# Shaping a minibinder against a Sulfuracidifex exonuclease

The target, an exonuclease from Sulfuracidifex: MDELYVCIHNVASVQKLIDFAKAVYAFSPPISGLVMSKVGGTAAQAGIPEVMKISYKQGKTVMVLPDLKDVIELIKPDKILLISSFAEKEINQSELMEGKRVLLIFNGIENDFQKTEQAIGNHVKIPYVKSDIGPTGLFIAFIYSSIAAGILKIQ

The starting binder, 66 residues long: MEEIAERLAKIAEKLAKEPKGDYVLYVSIQKGKEEEIEKIFDSYGFKLEKKVEGYKISVPKLKRKN

A model of the two together, with the target as the first chain:
């Protein structure tokens, strides 16, 4: 695996958008980049400017696109994981090593990904997470466990 | 970086043709690459709104009398 991108999708909460960006940048590296899709409401008006400010101050890049199809066209990943507490299948973090450019997608709403969205990649959950803790919590559970397992290296 | 900016411009071009129209994209500043992004989007005729921290890219529906 050469690159690991993360996307937060379908966000209407300013605080969710900001919290997710801060969490991703705390682990960049090994996270290669942040993309946001389908940002609506006050998150678009107030959250995007704040995230762009945070990105600028840390020398990071963020891109905001209308939908997941646009994210995929931009990133051109060879492996896509949709991270959800509602998924049946648990993530096998060794799968990350099978891709050169991996995209992780987190859902910004309390419901699961739509059925059409689930067809985009592997719909998986994080082991031991027994309830929906939101996208930031799921990202932290993923990234911390992957580093602790020796699959991803901290810098 | 030039590759990413061109991909963004092509995505914007596709979005301009969609029936819904009037999409907005955002990209944060990349140190040393500001002129490349501006040049590429200018060549596609898109309006950039430059902020201190990055670009807001307005993608209006195509106006070419169709």
């Amino acid at each position: 695996m050469d690159e690991l991108y993360v996307c937060i999708h379908n966000v209407a909460s300013v605080q969710k958008l900001i919290d997710f960006a801060k969490a991703v940048y705390a682990f960049s590296p090994p996270i290669s980049g942040l993309v946001m899709s389908k940002v609506g409401g006050t998150a678009a008006q107030a959250g995007i400017p704040e995230v762009m400010k945070i990105s600028y101050k840390q020398g990071k890049t963020v891109m905001v696109l209308p939908d997941l199809k646009d994210v995929i066209e931009l990133i051109k990943p060879d492996k896509i994981l949709l991270i959800s507490s509602f998924a049946e299948k648990e993530i096998n973090q060794s799968e990350l090593m099978e891709g050169k450019r991996v995209l992780l997608i987190f859902n910004g709403i309390e419901n699961d990904f739509q059925k059409t969205e689930q067809a985009i990649g592997n719909h998986v959950k994080i082991p031991y997470v027994k309830s929906d803790i939101g996208p930031t919590g799921l990202f932290i559970a993923f990234i911390y466990s992957s580093i602790a397992a020796g699959i991803l290296k901290i810098q | 970086m030039e590759e990413i900016a061109e991909r963004l411009a092509k995505i914007a071009e596709k979005l301009a043709k969609e029936p819904k129209g009037d999409y907005v994209l955002y990209v944060s500043i990349q140190k040393g690459k500001e002129e490349e992004i501006e040049k590429i989007f200018d060549s596609y005729g898109f309006k950039l709104e430059k902020k201190v921290e990055g670009y807001k890219i307005s993608v209006p529906k195509l106006k070419r009398k169709n």

The site centers on a target strand running from Val62 to Leu65, followed by Pro66. Target helices flank it, with Met52, Lys53, Ser55 and Tyr56 on one side and Lys69, Asp70, Glu73 and Leu74 on the other. The binder pairs its first strand with the target strand, brings loops up to the Met52 side and lays its first helix along the Leu74 side.

All structures here are computed, and so are the effects on binding, which no experiment has checked. Each mutant is built from the running best binder and compared with it, and its mutations carry forward only if it comes out ahead.

## The loops, first helix and strand

Q: What happens with Ile29 to Val and Glu53 to Val?

A: Predicted affinity falls. In the starting binder, Ile29 touches target Tyr56, and Glu53 lies against target Met52, Lys53 and Tyr56. Two short valines may cover this helix less well, but the mutant cannot be placed reliably enough to tell.

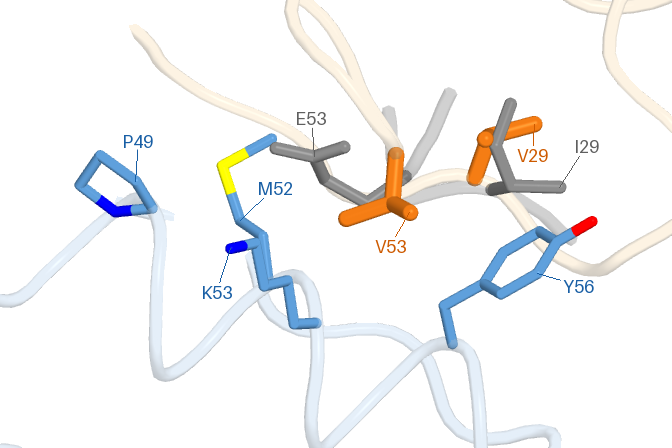
Glu53 to Val and Ile29 to Val near target Met52, Lys53 and Tyr56, with old side chains gray, new ones orange and target residues blue. Throughout, dashed lines are the polar contacts of just the one model drawn; the text counts only contacts that most of the models share.

Q: What about Ile4 to Met, Leu8 to Thr and Leu25 to Ser?

A: Predicted affinity falls sharply, and the binding mode becomes uncertain. Ile4 only grazes the target, but Leu8 covers target Met63 and Leu74, and Leu25 covers target Leu65 and Pro66. Small polar replacements probably leave these greasy surfaces poorly buried.

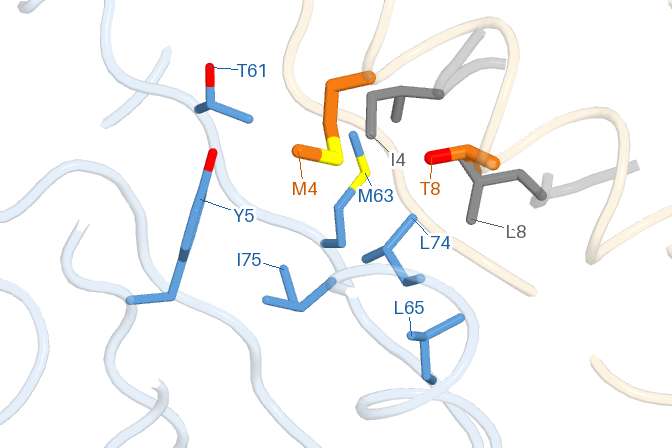
Ile4 to Met and Leu8 to Thr near target Met63, Leu65 and Leu74.

Q: How do Leu15 to Lys, Glu18 to Tyr and Gln30 to Glu fare?

A: The mutant comes out behind in the prediction. Position 15 trades contact with target Pro66 for a salt bridge to target Asp70, close to the positive target Lys69. Tyr18 loses the bridge to that lysine, and Glu30 the hydrogen bond to target Thr61. The new charge pair apparently cannot repay these losses.

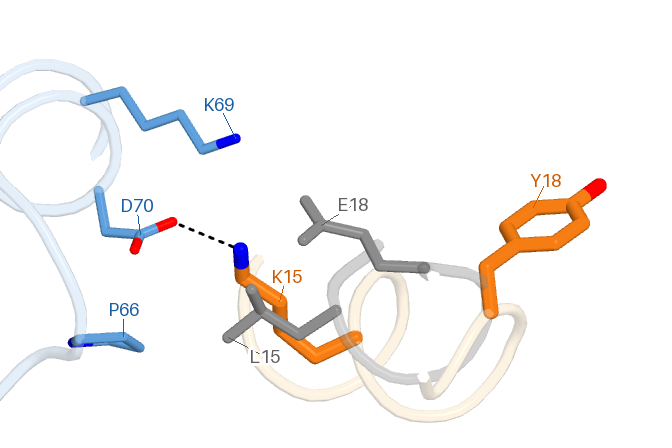
Leu15 to Lys and Glu18 to Tyr beside target Pro66, Lys69 and Asp70.

Q: What follows from Leu15 to Phe, Ser28 to Asp and Glu53 to Leu?

A: Predicted affinity decreases greatly. The original residues span the site, meeting target Pro66, Val62 and the Met52 helix respectively. With no dependable model of the mutant complex, the cause stays open.

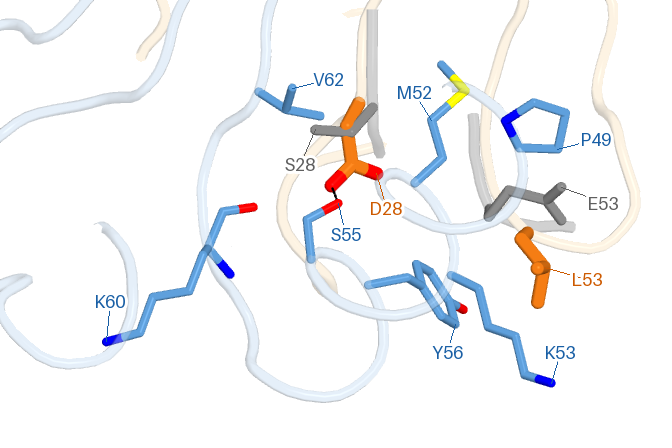
Ser28 to Asp and Glu53 to Leu near target Met52, Tyr56 and Val62.

Q: What do Leu25 to Ile and Glu53 to Tyr do?

A: Predicted affinity rises, and both mutations enter the running best. Ile25 keeps target Leu65 but lets go of target Pro66. Tyr53 meets target Met52, Lys53 and Tyr56 as the glutamate does, and binder Ser28 now reaches that methionine too. An aromatic ring plausibly covers this helix face better, though neither mutation is tested alone.

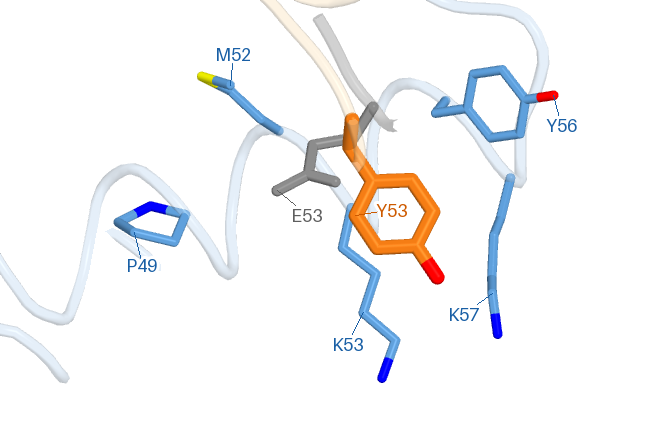
Glu53 to Tyr beside target Met52, Lys53 and Tyr56.

## The hydrophobic patch and its charged rim

Q: What happens with Ile11 to Leu and Ser28 to Thr?

A: Predicted affinity decreases. Leu11 only brushes target Asp70, Glu73 and Leu74, where isoleucine sits closely. Thr28 reaches target Ser55 and Tyr56 but loses target Met52 and the side-chain hydrogen bond to target Val62. Binder Leu8, Leu15 and Glu18 also lose contacts, suggesting that the first helix loosens.

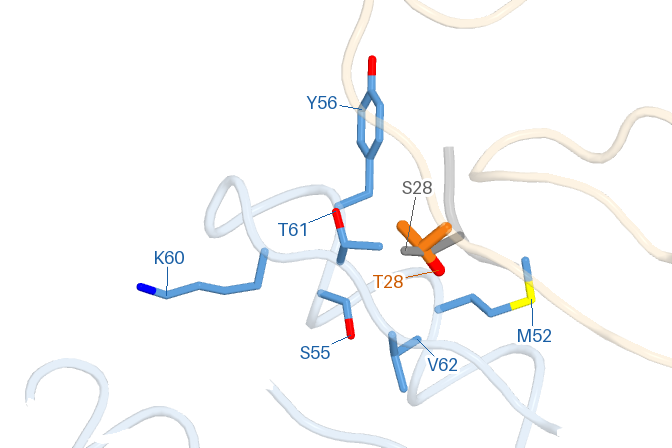
Ser28 to Thr among target Met52, Ser55, Tyr56 and Val62.

Q: And Leu8 to Met, Glu18 to Arg and Tyr23 to His?

A: This mutant comes out behind in the prediction. Met8 keeps the leucine's partners and adds target Leu65, while His23 still touches target Pro66. Arg18 bridges to target Asp70 but puts a positive charge beside target Lys69, the glutamate's former partner, which may be the cost.

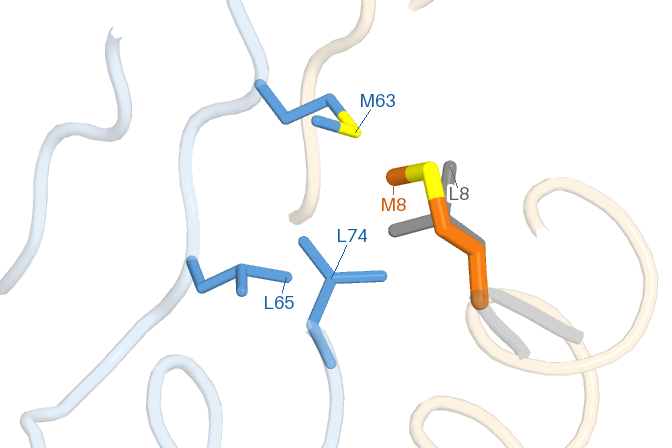
Leu8 to Met with target Met63, Leu65 and Leu74.

Q: How do Leu8 to Val, Leu15 to Lys and Glu18 to Arg fare?

A: Predicted affinity falls steeply. The shorter Val8 keeps target Met63 but misses target Leu74. Lys15 leaves target Pro66 for target Asp70, and Arg18 finds no lasting partner. The helix seems to lose both nonpolar burial and its tie to target Lys69.

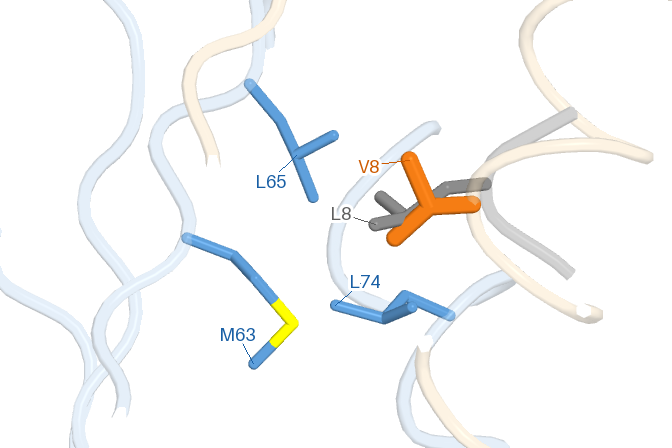
Leu8 to Val with target Met63, Leu65 and Leu74.

Q: What about Leu8 to His, Glu18 to Lys and Gln30 to Met?

A: The mutant comes out far behind in the prediction, and its placement is unreliable. Possible causes are a polar ring facing target Met63 and Leu74, repulsion from target Lys69, and removal of the amide that bonds to target Thr61.

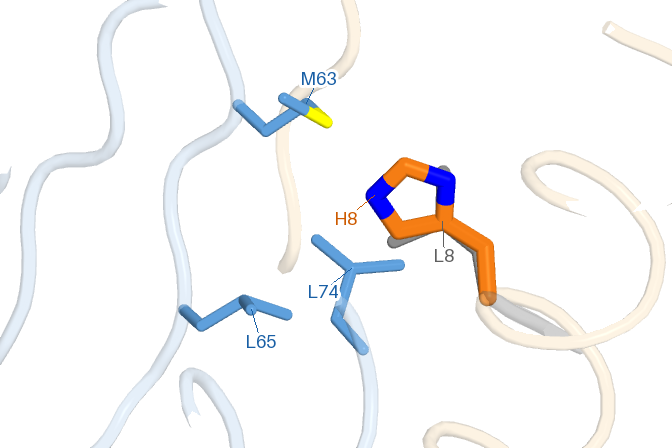
Leu8 to His with target Met63, Leu65 and Leu74.

Q: What follows from Lys14 to Arg and Ser28 to Asp?

A: Predicted affinity falls. Arg14 keeps the bridge to target Glu73 and adds target Asp70, but approaches target Lys69, whose bridge to binder Glu18 disappears. Asp28 exchanges contact with target Met52 for a hydrogen bond to target Ser55. The new polar links may not repay the cost of stripping water from charged groups.

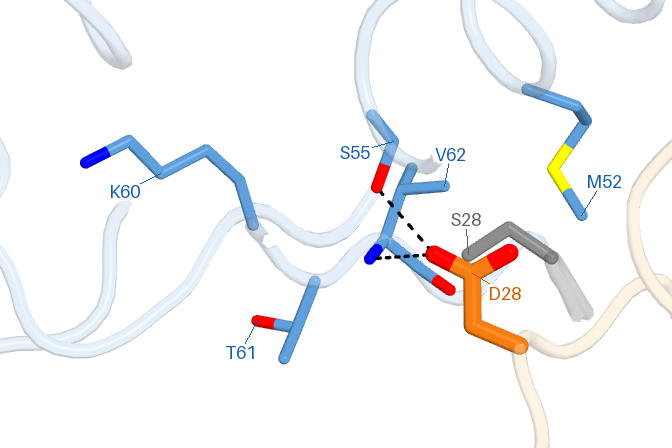
Ser28 to Asp near target Met52, Ser55 and Val62.

Q: What do Leu15 to Ile and Lys51 to Glu do?

A: Predicted affinity decreases sharply. Ile15 still rests on target Pro66, and position 51 loses only a glancing touch on target Met52. These contacts do not explain so large a drop.

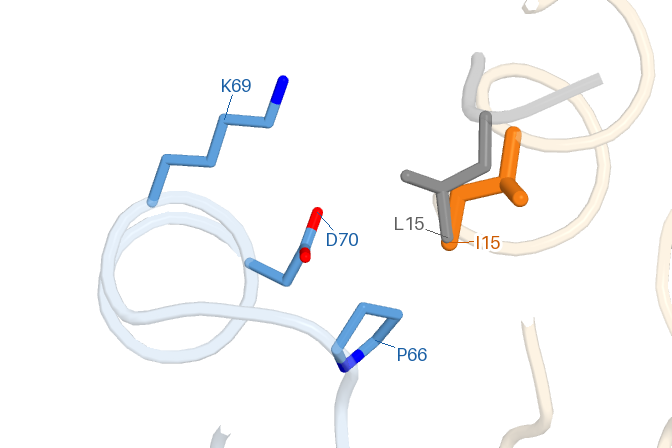
Leu15 to Ile beside target Pro66, Lys69 and Asp70.

## The binder's helices and the central strand

Q: What happens with Arg7 to Ala, Leu8 to Val and Lys31 to Glu?

A: Predicted affinity decreases. Arg7 lies against target Leu74 and Lys76 and hydrogen bonds to that leucine's backbone, whereas Ala7 and Val8 hardly reach the leucine. Val8 also loses target Met63, and Glu31 gives up target Tyr56. The shorter side chains probably leave too much surface uncovered.

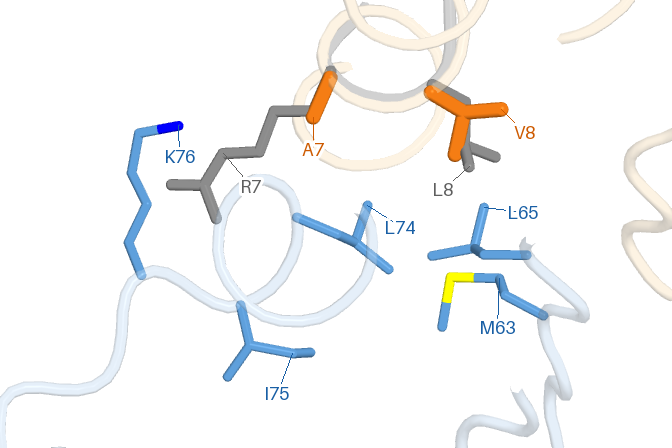
Arg7 to Ala and Leu8 to Val near target Met63, Leu74 and Lys76.

Q: And Ile11 to Tyr, Lys14 to Asn and Lys31 to Ala?

A: The prediction puts this mutant behind. Tyr11 adds contact with target Leu65 and a hydrogen bond to target Asp70. However, Asn14 reduces the salt bridge with target Glu73 to a hydrogen bond, and Ala31 misses target Tyr56. Binder Leu15 and Glu18 also lose their partners, perhaps because the bulky ring shifts the helix.

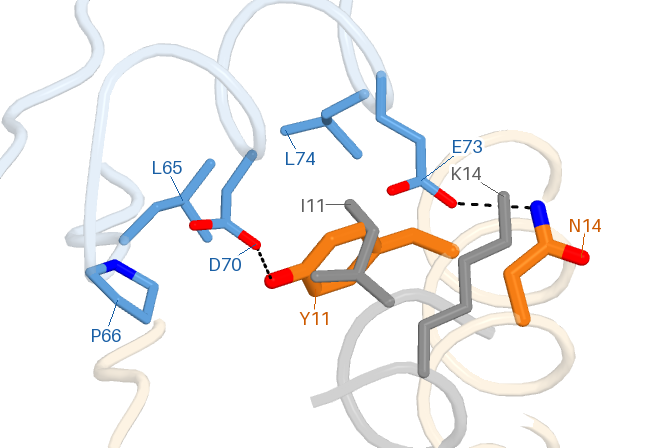
Ile11 to Tyr and Lys14 to Asn near target Leu65, Asp70 and Glu73.

Q: How do Leu8 to Glu, Tyr26 to His and Tyr53 to Asn fare?

A: Predicted affinity falls a long way, and no trustworthy complex emerges. Tyr26 normally covers target Ile48, Met52 and Val64, with binder Tyr53 on the same target helix. Shrinking both side chains while placing a charge by target Met63 and Leu74 likely undermines both flanks.

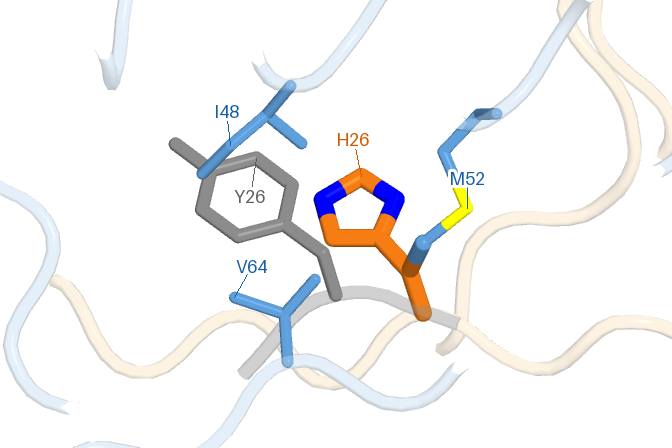
Tyr26 to His with target Ile48, Met52 and Val64.

Q: What about Arg7 to Phe, Leu8 to Phe and Lys31 to Asp?

A: This mutant comes out far behind in the prediction. Phe7 spreads over target Met63, Leu65 and Leu74 but cannot make the arginine's hydrogen bond. Phe8 keeps only target Met63, and Asp31 merely skims target Tyr56. Binder Ile11, Leu15 and Glu18 lose contacts too, as if the rings lever the helix away.

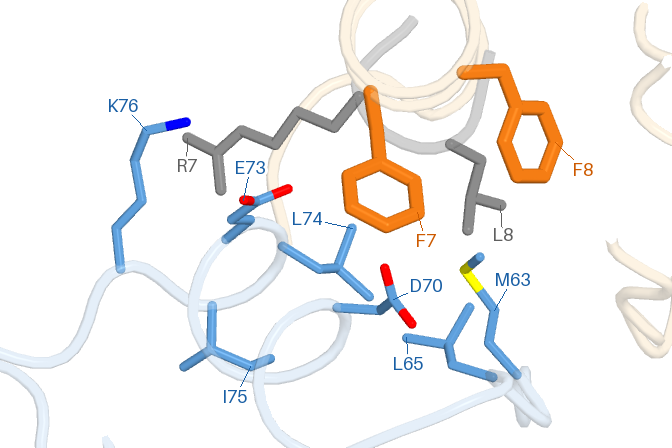
Arg7 to Phe and Leu8 to Phe near target Met63, Leu65 and Leu74.

Q: What follows from Arg7 to Tyr and Ile11 to His?

A: Predicted affinity decreases greatly. Tyr7 still touches target Leu74 but loses the bond to its backbone and the contact with target Lys76. His11 hydrogen bonds to target Asp70 while releasing target Leu74. That polar link seems a poor substitute for aliphatic packing.

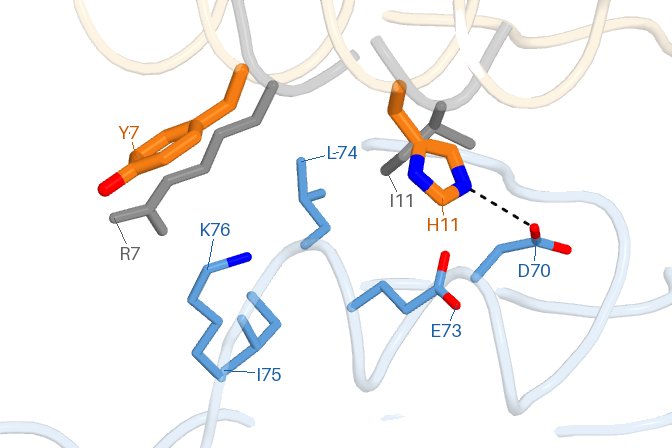
Ile11 to His and Arg7 to Tyr near target Asp70, Glu73, Leu74 and Lys76.

## The end of the strand and the middle of the first helix

Q: What do Val24 to Thr, Ser28 to Val and Ile29 to Val do?

A: Predicted affinity increases, and all three join the running best. Val28 gives up the serine's side-chain hydrogen bond but keeps the backbone pairing, nestling among target Met52, Ser55, Tyr56 and Val62. Thr24 stays marginal, Val29 leaves target Tyr56, and binder Gln30 loses its bond to target Thr61. Nonpolar filling at position 28 is the likeliest benefit, although it is not isolated.

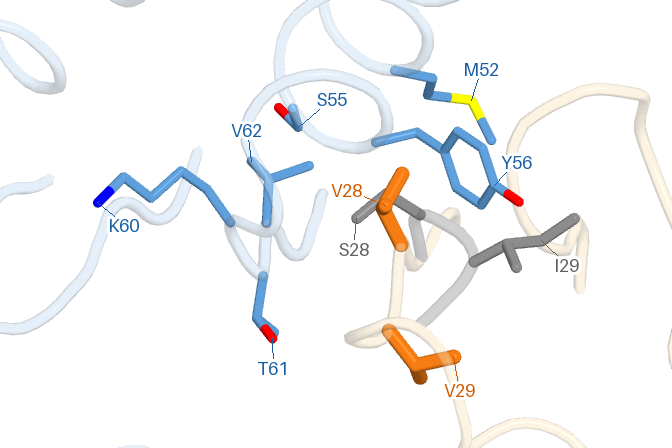
Ser28 to Val and Ile29 to Val near target Met52, Ser55, Tyr56 and Val62.

Q: What happens with Ile11 to Leu, Gln30 to Pro and Gly32 to Lys?

A: The mutant comes out ahead in the prediction and becomes the running best. Leu11 keeps target Asp70 and Glu73 and swaps target Leu74 for Leu65. Positions 30 and 32 have little or no target contact before or after, so they might act by steadying the start of the binder's second helix. Since Leu11 also appears in a losing mutant with Thr28, its value may depend on context.

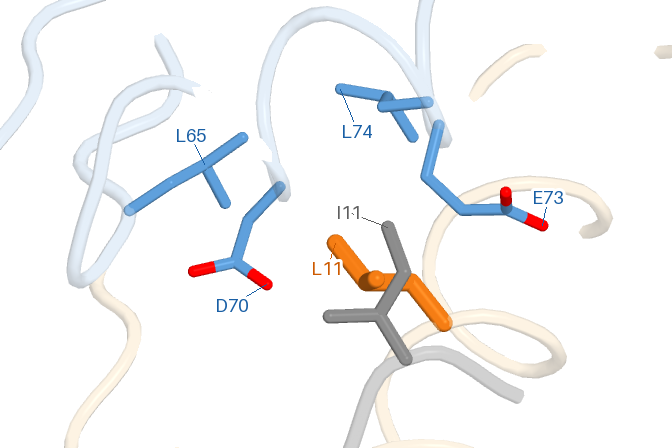
Ile11 to Leu among target Leu65, Asp70, Glu73 and Leu74.

## The whole interface

The overall best design: MEEIAERLAKLAEKLAKEPKGDYTIYVVVPKKKEEEIEKIFDSYGFKLEKKVYGYKISVPKLKRKN

It carries Ile11 to Leu, Val24 to Thr, Leu25 to Ile, Ser28 to Val, Ile29 to Val, Gln30 to Pro, Gly32 to Lys and Glu53 to Tyr. Its interface is modeled with confidence, and it comes out far ahead of the start in the prediction.

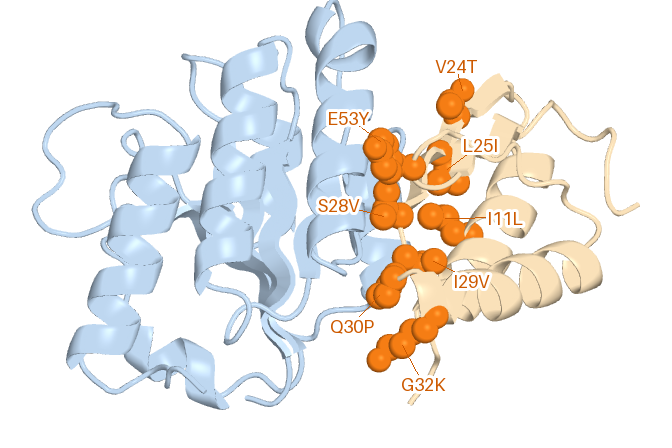
The final complex, with the target pale blue, the binder pale orange and side chains that differ from the start as orange spheres.

Because mutations always come in groups, preferences at single positions are inferences. The predictions favor a binder strand whose backbone pairs with target Val62 and Val64 and whose side chains are largely nonpolar: Ile25, Tyr26, Val27 and a compact Val28. Along the target's Met52 to Tyr56 face, they favor an aromatic at binder position 53 and the long side chain of Lys31.

On the first helix, they favor Leu8 against target Leu74, an aliphatic residue at 11, and Leu15 on target Pro66. Around that core, Arg7 bonds to the target backbone, Lys14 pairs with target Glu73, and Glu18 pairs with target Lys69.

The predictions disfavor every tested mutant that replaces binder Arg7, Leu8, Leu15, Glu18 or Lys31. They also argue against positive charge beside target Lys69, rings at binder positions 7, 8 or 11, aspartate at 28, and trading buried nonpolar surface for extra polar links.